# An Antibody Fv Against Alkyl Hydroperoxide Reductase C, Mutation by Mutation

## The chemical problem

The target is alkyl hydroperoxide reductase C from Thiobacillus denitrificans, a peroxide-destroying enzyme. The binder is an antibody Fv, one heavy and one light variable domain. The surface it must cover is mixed: acidic and basic side chains sit close together, with histidines and greasy patches between them. A good partner has to match charge, fill hollows and avoid burying a polar group without a mate, all at once.

Everything here, structures and outcomes alike, is computed; no experiment has yet checked any of it.

Each step changes the best design so far, called the template. A mutation is carried forward only if the new design is predicted to improve on it. Residues are numbered sequentially along each chain, so the numbers are not Kabat numbers.

Target sequence: MISIGNTVPDVTCEAYLPDGRIEAVSLAHYRGKWLVLFFWPLDFTFVCPTEIRAYSDLSHDFDVSGAVLLGASVDSAHAHRAWVRQGLGAVRFPMLGDVSRALAQGFGVLAESGVAVRATFIINPEGRVVSVAANDLNVGRSARETLRLLHALQSGELTACEWQPGEAFVAAA

Starting design: VH: EVKLVESGGGLVKPGGSLKLSCTASGIDSSYYPRSWVRQIPEKRLEWVASIRNKKNAYYPDSVKGRFTISRDNVRNILYLQMSSLRSEDTALYYCARSGSSDYWGQGTLVTVSS VL: DIVMTQAAFSNPVTLGTSASISCRSTKSLKSITGYNDLYWYLQKPGQSPQLLIYQALFRLSGVPDRFSSSGSGTDFTLRISRVEAEDVGVYYCAQNENYKPTFGGGTKLEIK

Predicted structure:
Amino acid sequence: MISIGNTVPDVTCEAYLPDGRIEAVSLAHYRGKWLVLFFWPLDFTFVCPTEIRAYSDLSHDFDVSGAVLLGASVDSAHAHRAWVRQGLGAVRFPMLGDVSRALAQGFGVLAESGVAVRATFIINPEGRVVSVAANDLNVGRSARETLRLLHALQSGELTACEWQPGEAFVAAA
Amino acid sequence: EVKLVESGGGLVKPGGSLKLSCTASGIDSSYYPRSWVRQIPEKRLEWVASIRNKKNAYYPDSVKGRFTISRDNVRNILYLQMSSLRSEDTALYYCARSGSSDYWGQGTLVTVSS
Amino acid sequence: DIVMTQAAFSNPVTLGTSASISCRSTKSLKSITGYNDLYWYLQKPGQSPQLLIYQALFRLSGVPDRFSSSGSGTDFTLRISRVEAEDVGVYYCAQNENYKPTFGGGTKLEIK
Repeated sequence: MISIGNTVPDVTCEAYLPDGRIEAVSLAHYRGKWLVLFFWPLDFTFVCPTEIRAYSDLSHDFDVSGAVLLGASVDSAHAHRAWVRQGLGAVRFPMLGDVSRALAQGFGVLAESGVAVRATFIINPEGRVVSVAANDLNVGRSARETLRLLHALQSGELTACEWQPGEAFVAAA
Repeated sequence: EVKLVESGGGLVKPGGSLKLSCTASGIDSSYYPRSWVRQIPEKRLEWVASIRNKKNAYYPDSVKGRFTISRDNVRNILYLQMSSLRSEDTALYYCARSGSSDYWGQGTLVTVSS
Repeated sequence: DIVMTQAAFSNPVTLGTSASISCRSTKSLKSITGYNDLYWYLQKPGQSPQLLIYQALFRLSGVPDRFSSSGSGTDFTLRISRVEAEDVGVYYCAQNENYKPTFGGGTKLEIK
């Protein structure tokens, strides 16, 4: 798995966009913005829809916070479009099609099965990884927890353990 | 319940100073970008300040150098320090979350008059 | 600055019919993410503005599906199907490039 402080790989994928278009997207496009990238193993599974729905419901909060939200799996952008149209419903962030698996390999999240593990990355405006979270395939992720981590990282202040927005910061030692 | 409440408005003479405050409850807005927007009744909305974090603040030319936006993230309070006030600064001042401005207060009236 | 232009009035509408409100910007609002950085607000009489649609596409939670937005680049339209009495007010379009928003002059929607 890619380490904290490392620069994200320069990978280009086709992406299914919220306005219905399919376009090539590279991670270098998002320099200057915070980036939240999360992976799911495969389209058309029962656990992934819940996570994707949760992130989609918070797309406005990420946008207001100056962050771009991206999702990725090894399925093509065309498979993402089909999934959205056939049952997943509207998704309010770009869905990257990592067909070549270069994105999952670059982040170190490609499993031996050939799909991505469930992992979430927060990347700063310089393109460096500042947060990595991964869980077992059967455990969902909290999109709201990702948002809290983003806000803490953007503050640039020291935080106490289990800190939440609105709580005091820990003084620097 | 999401609630943004502005305070600190009032009557002030030209050249004077005033500090507006905005408290937020029921929503995590301490670390979101924030803004101030003003409106003369039945006139268009005019943006007057945004703050992304404690160091990144933005202003239109009409108020740059006279207005300062700041924030206290611990208390979840947004401020607007206004100085060298002019009659054209008379307006209802709203606080909001910046970007899409999805939450707005009810506004606090500032009147600049001799 | 990016100038946002709206007509000051729409034609008065009969309840249950459709209304359209146009907005034009002096610069393309299409961002590098593929979204358009355009926002629609309603200000009901005596109230503060409320956000209806963000990124020229997405209705905010609680906004009825009879509100929709179309357009891209510099030309945008808010459509209200089946207009109701509660839809009366002034509709603003706005952009927010680089945290420096600008607003249109507003379009007043009136019921017959």

## Light Y54D

Does the light Y54D variant bind the target more tightly than the template does?

Result: No, it is predicted to bind less tightly, and the template stays as it is. Y54 is a framework residue beside CDR-L2. In the template it hydrogen-bonds to target S59 and R92 and lies against target H60. With D54, the model no longer settles on a trustworthy placement at this position, so there are no new contacts to read. A likely reason is size: aspartate is polar, but it has no aromatic ring to cover H60.

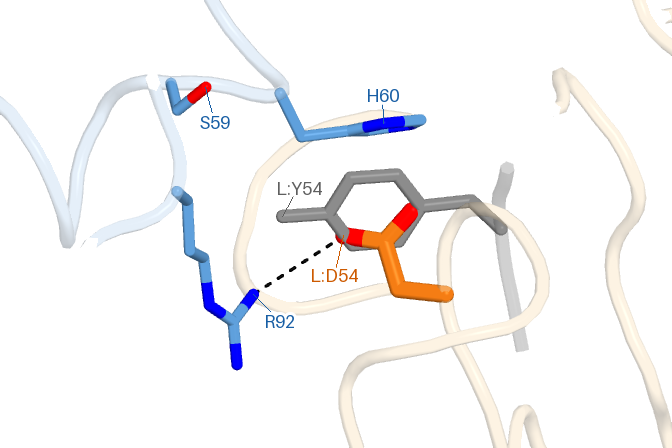
Light Y54D, with the old side chain in gray, the new one in orange and target residues S59, H60 and R92 in blue. Here and below, any dashes link polar atoms that lie close in one sampled model; a bond that most other predictions lack is treated as absent in the text.

## Light L57R

Is the light L57R variant worth pursuing for binding?

Result: No, it is predicted to bind worse, and L57 stays. This CDR-L2 leucine rests on target P18 and D19. Once arginine replaces it, the model again gives no reliable placement. Arginine is longer and positively charged, which may be awkward here, although D19 could in principle welcome that charge. The contacts do not settle the matter.

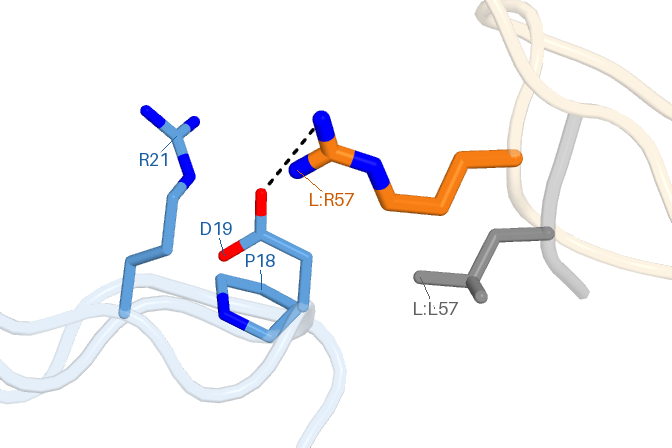
Light L57R, shown with target residues P18, D19 and R21.

## Heavy Y31G

Does heavy Y31G help or hurt?

Result: It helps, by a large predicted margin, and G31 joins the template. In CDR-H1, Y31 packs against target H151. Glycine has no side chain to do that, but its backbone hydrogen-bonds to the same histidine. Elsewhere, heavy S100 gains hydrogen bonds to target D61 through both backbone and side chain, and light Y99 gains one to the backbone of V64. In exchange, heavy D102 loses its hydrogen bond and packing with H60. Perhaps removing a bulky ring lets the heavy chain settle better.

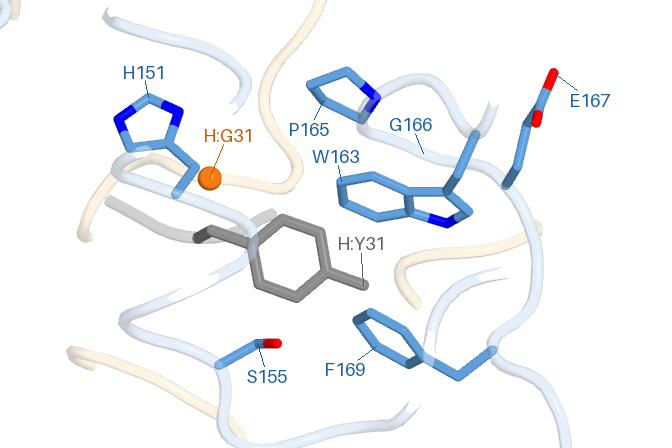
Heavy Y31G, shown with target residues H151, S155, W163, P165, G166, E167 and F169.

## Light T33P

Explain what light T33P does to the binding of the antibody.

Result: It is predicted to enhance binding, again by a large margin, and P33 is carried forward. T33, in CDR-L1, packs on target Y30 and V68. The whole pose shifts with the mutation, and P33 now packs on L17, E23 and V25. Light I32 also reaches V25, and heavy D102 recovers both its contacts with H60. The costs are the hydrogen bonds from heavy S100 to D61 and the packing of heavy P33 on V64. Proline is less polar than threonine, which plausibly suits L17 and V25, but a moving pose makes any purely local explanation incomplete.

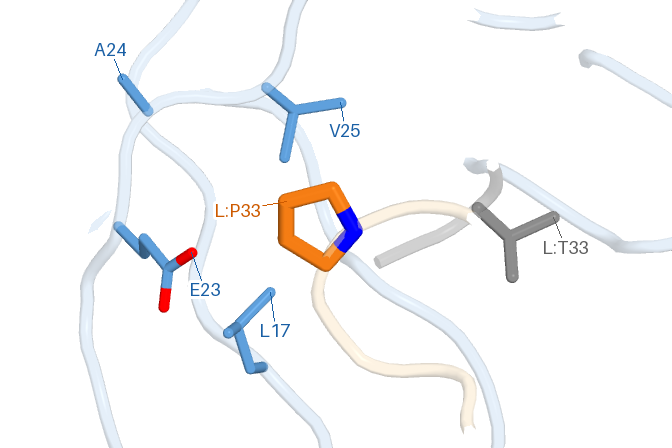
Light T33P, with the old binder laid onto the new pose and target residues L17, E23, A24 and V25 drawn.

## Heavy Y32P/R97L with light S31V/Y54N

What does the combination of heavy Y32P/R97L and light S31V/Y54N do to the antibody's affinity for the target?

Result: It lowers it, with a large predicted loss, so none of the four is kept. In the template, heavy Y32 packs on target V64, S65 and H151; P32 only grazes V64 and Q154. Heavy R97 packs on V64, while L97 has no steady contact. Light V31 does gain packing on K33, where S31 had none. Light Y54 hydrogen-bonds to S59, R92 and the backbone of H60, and packs on S59, H60 and D63; N54 keeps only a hydrogen bond to H60.

Four mutations arrive together, so no single one can be blamed. Y54N is a reasonable suspect, since Y54D also fares badly, but this step does not isolate it.

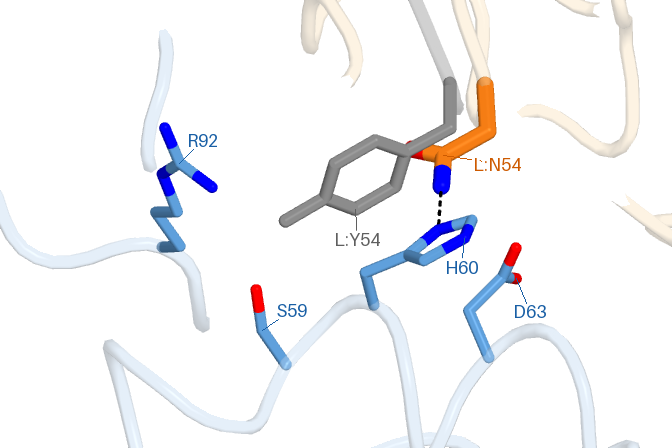
Light Y54N from this combination, shown with target residues S59, H60, D63 and R92.

## Heavy Y32M

Does the heavy Y32M variant bind the target more tightly than the template does?

Result: No, it is predicted to bind about as tightly, and Y32 stays. M32 keeps the packing on target S65 and H151 but gives up V64. Around it, contacts trade places: heavy R52 forms a salt bridge with E126 and heavy N73 hydrogen-bonds to the backbone of S155, while heavy D102 loses its hydrogen bond to H60. Heavy S30 swaps a hydrogen bond to the backbone of G166 for packing on F169. Methionine is also a sizeable side chain, which may be why it can stand in for tyrosine.

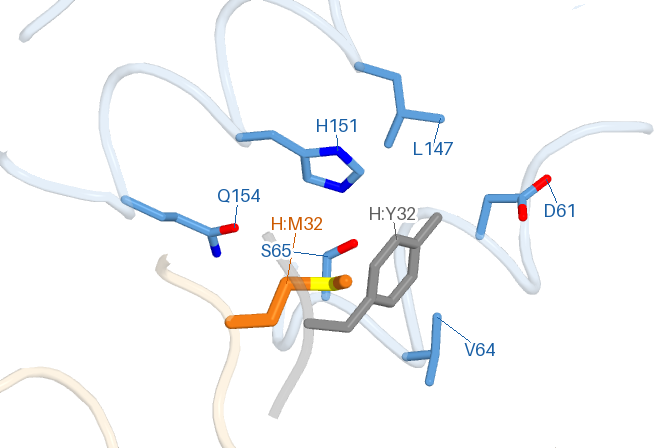
Heavy Y32M, shown with target residues D61, V64, S65, L147, H151 and Q154.

## Heavy P33R/K55R with light I32V/D37Y

Is the variant carrying heavy P33R/K55R and light I32V/D37Y worth pursuing for binding?

Result: Yes, it is predicted to bind better, and all four mutations enter the template. The two heavy-chain changes show little at the interface: position 33 just brushes target V64 before and after, and position 55 has no steady contact either way. In CDR-L1, I32 packs on V25, Y30 and L70, while the smaller V32 keeps only Y30. D37 has a salt bridge with K33; Y37 packs on that lysine instead.

Nearby, light P33 trades L17 and E23 for packing on H29 and a backbone hydrogen bond to Y30, and heavy R52 gains a hydrogen bond to Q154. The gain belongs to the set; the contacts do not show which member earns it.

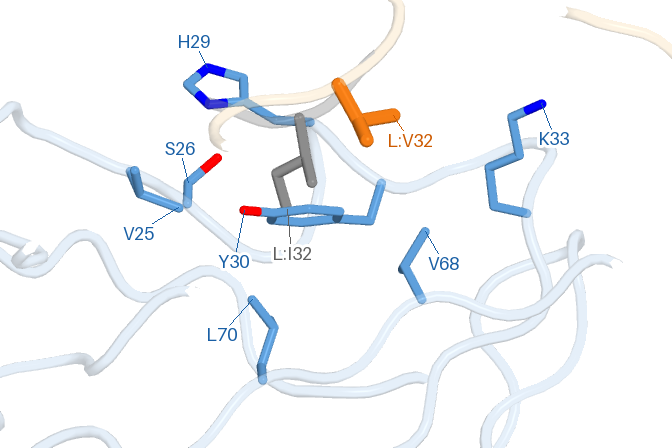
Light I32V from this combination, shown with target residues V25, S26, H29, Y30, K33, V68 and L70.

## Light Y54L

Does light Y54L help or hurt?

Result: It hurts, according to the prediction, and Y54 remains. The tyrosine hydrogen-bonds to target S59 and R92 and packs on S59, H60 and D63. L54 packs on H60 alone. Heavy S100 regains its hydrogen bonds to D61 and light V32 reaches K33, but heavy R97 loses a salt bridge with D61, heavy R52 its hydrogen bond to Q154, and heavy D102 its packing on H60. Leucine is greasy but cannot hydrogen-bond through its side chain, a probable handicap among such polar neighbors.

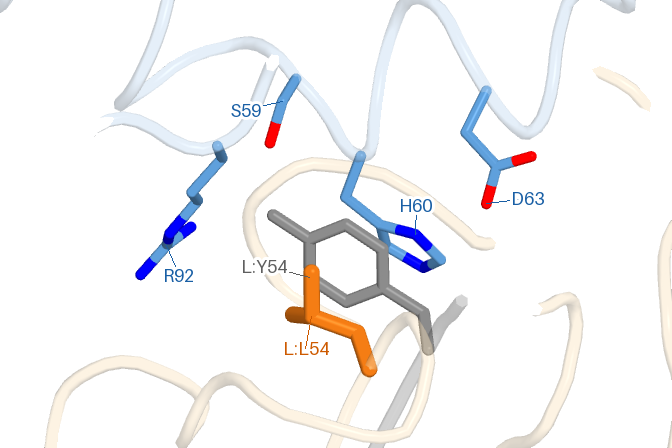
Light Y54L, shown with target residues S59, H60, D63 and R92.

## Heavy D28E

Explain what heavy D28E does to the binding of the antibody.

Result: It is predicted to leave binding essentially unchanged, and D28 stays. At this CDR-H1 position, aspartate packs on target P165 and hydrogen-bonds to the backbone of G166. Glutamate keeps the packing but not the hydrogen bond. The two side chains carry the same charge and differ little in size, which fits a neutral result; that hydrogen bond appears to contribute little.

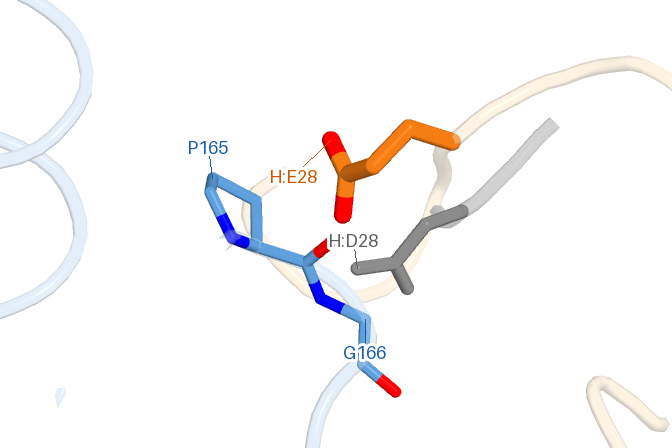
Heavy D28E, shown with target residues P165 and G166.

## Light Y35F/Y39K/L60I/Y99F

What does light Y35F/Y39K/L60I/Y99F do to the antibody's affinity for the target?

Result: Nothing meaningful; predicted affinity holds steady, and the template is kept. F35 retains packing on target V68 and P94 and adds Y30, but loses the hydrogen bond to the backbone of L69. Y39 hydrogen-bonds to and packs on D63, whereas K39 only skims H60 and V64. I60 packs on H60 just as L60 does, and F99 loses a marginal touch on G66. The heavy chain also loses the R97 salt bridge with D61 and the D102 packing on H60. Gains and losses may cancel within the group, so none of the four can be called neutral by itself.

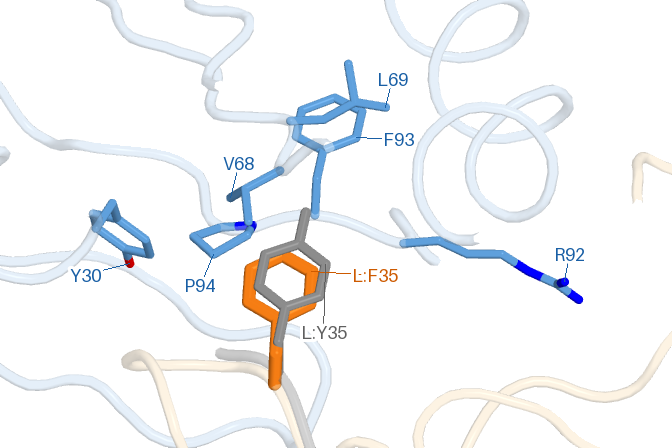
Light Y35F from this combination, shown with target residues Y30, V68, L69, R92, F93 and P94.

## Light R59D

Does the light R59D variant bind the target more tightly than the template does?

Result: No, just as tightly, by prediction, and R59 stays. This CDR-L2 residue meets target R92 through a backbone hydrogen bond, and D59 makes the same one. Reversing the side chain's charge probably matters little because the contact does not depend on the side chain.

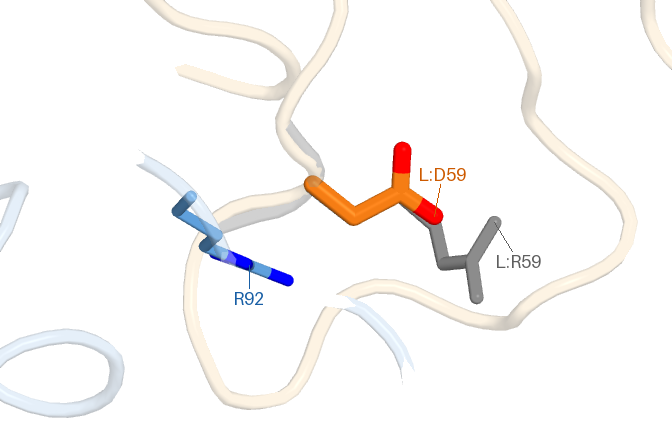
Light R59D, shown with target residue R92.

## Light L57N

Is the light L57N variant worth pursuing for binding?

Result: Not for binding; it is predicted to be unchanged, and L57 stays. The leucine's packing on target P18 and D19 disappears, and N57 has no steady contact. Losing that packing therefore seems affordable. This suggests that the trouble with L57R lies in arginine's bulk or charge rather than in leucine's absence, though the two were tried in different templates.

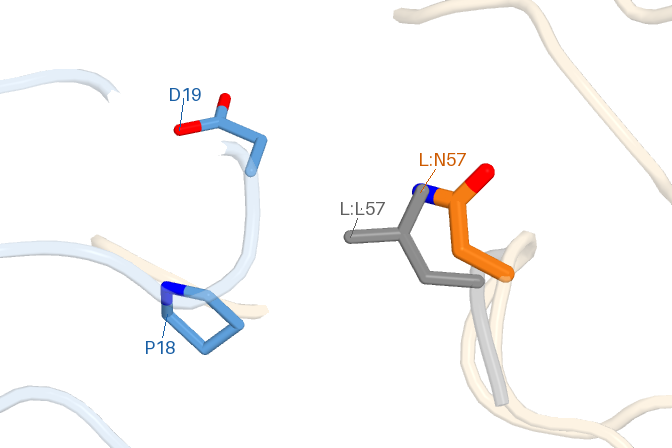
Light L57N, shown with target residues P18 and D19.

## Light Y99N

Does light Y99N help or hurt?

Result: Neither, as far as the prediction can tell, and Y99 stays. In this template the CDR-L3 tyrosine only grazes target G66, and N99 has no steady contact. With so little to lose, a neutral outcome is unsurprising.

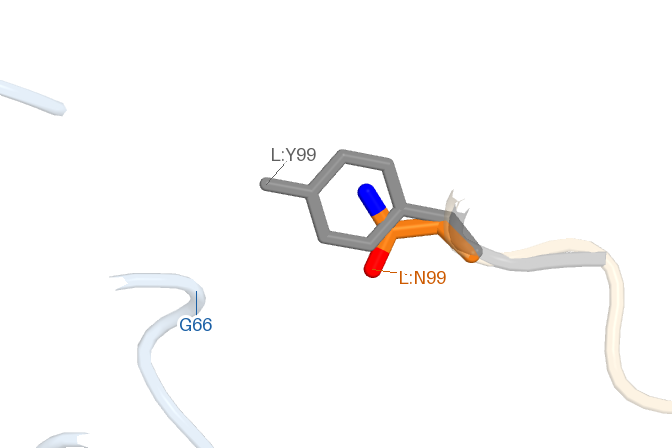
Light Y99N, shown with target residue G66.

## Heavy Y32F

Explain what heavy Y32F does to the binding of the antibody.

Result: It is predicted to leave binding about the same, and Y32 stays. The tyrosine hydrogen-bonds to target D61 and packs on V64 and H151. F32 loses the hydrogen bond but packs on all three residues. Keeping the aromatic ring probably compensates for losing the hydroxyl.

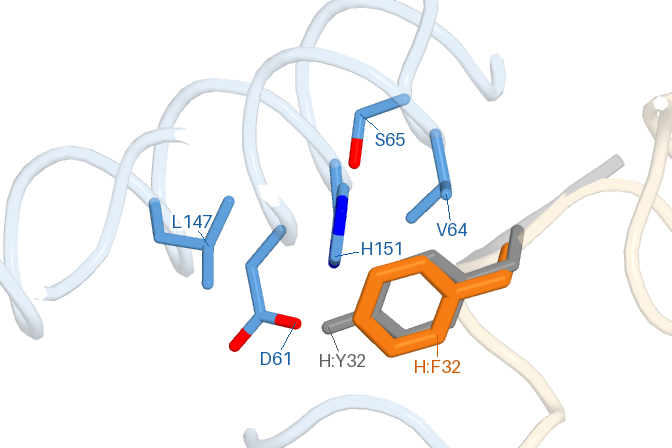
Heavy Y32F, shown with target residues D61, V64, S65, L147 and H151.

## The final design

The best design overall is the template set by heavy P33R/K55R with light I32V/D37Y, which also carries heavy Y31G and light T33P. It is predicted to bind far better than the starting design.

Final design: VH: EVKLVESGGGLVKPGGSLKLSCTASGIDSSGYRRSWVRQIPEKRLEWVASIRNKRNAYYPDSVKGRFTISRDNVRNILYLQMSSLRSEDTALYYCARSGSSDYWGQGTLVTVSS VL: DIVMTQAAFSNPVTLGTSASISCRSTKSLKSVPGYNYLYWYLQKPGQSPQLLIYQALFRLSGVPDRFSSSGSGTDFTLRISRVEAEDVGVYYCAQNENYKPTFGGGTKLEIK

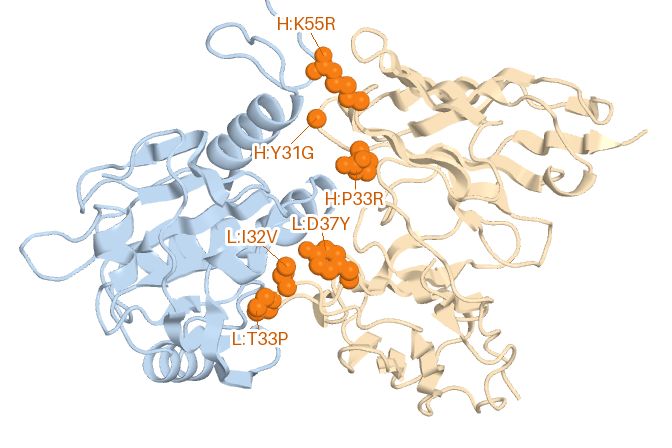
The whole final complex, with the target in pale blue, the binder in pale orange and side chains that differ from the start as orange spheres.

## What this target wants from a binder

The clearest demand is at light position 54. The predictions favor a side chain that is both aromatic and able to hydrogen-bond, placed among target S59, H60, D63 and R92. Aspartate and leucine each do worse there alone, and asparagine appears in a combination that fails badly.

Heavy position 31, beside H151, favors glycine over tyrosine. Light position 33 favors proline over threonine, near the target's L17 to Y30 stretch. These are the two largest predicted gains, and each comes from a single mutation.

Heavy position 32 accepts tyrosine, phenylalanine or methionine, so a sizeable, largely nonpolar side chain seems to be enough against V64 and H151. Proline there is tested only in company, and remains doubtful.

Light position 57 tolerates leucine or asparagine, but arginine is best avoided. Heavy 28 and light 59 and 99 look forgiving of the single changes tried, so they are poor places to seek large gains.

Some lessons stay provisional. Tyrosine at light 37, against K33, belongs to a successful group but is not proven alone. Heavy R97 pairs sensibly with the acidic D61, yet its only replacement comes in a mixed set. In the final model light Q55 also contacts D63, but no step tests it.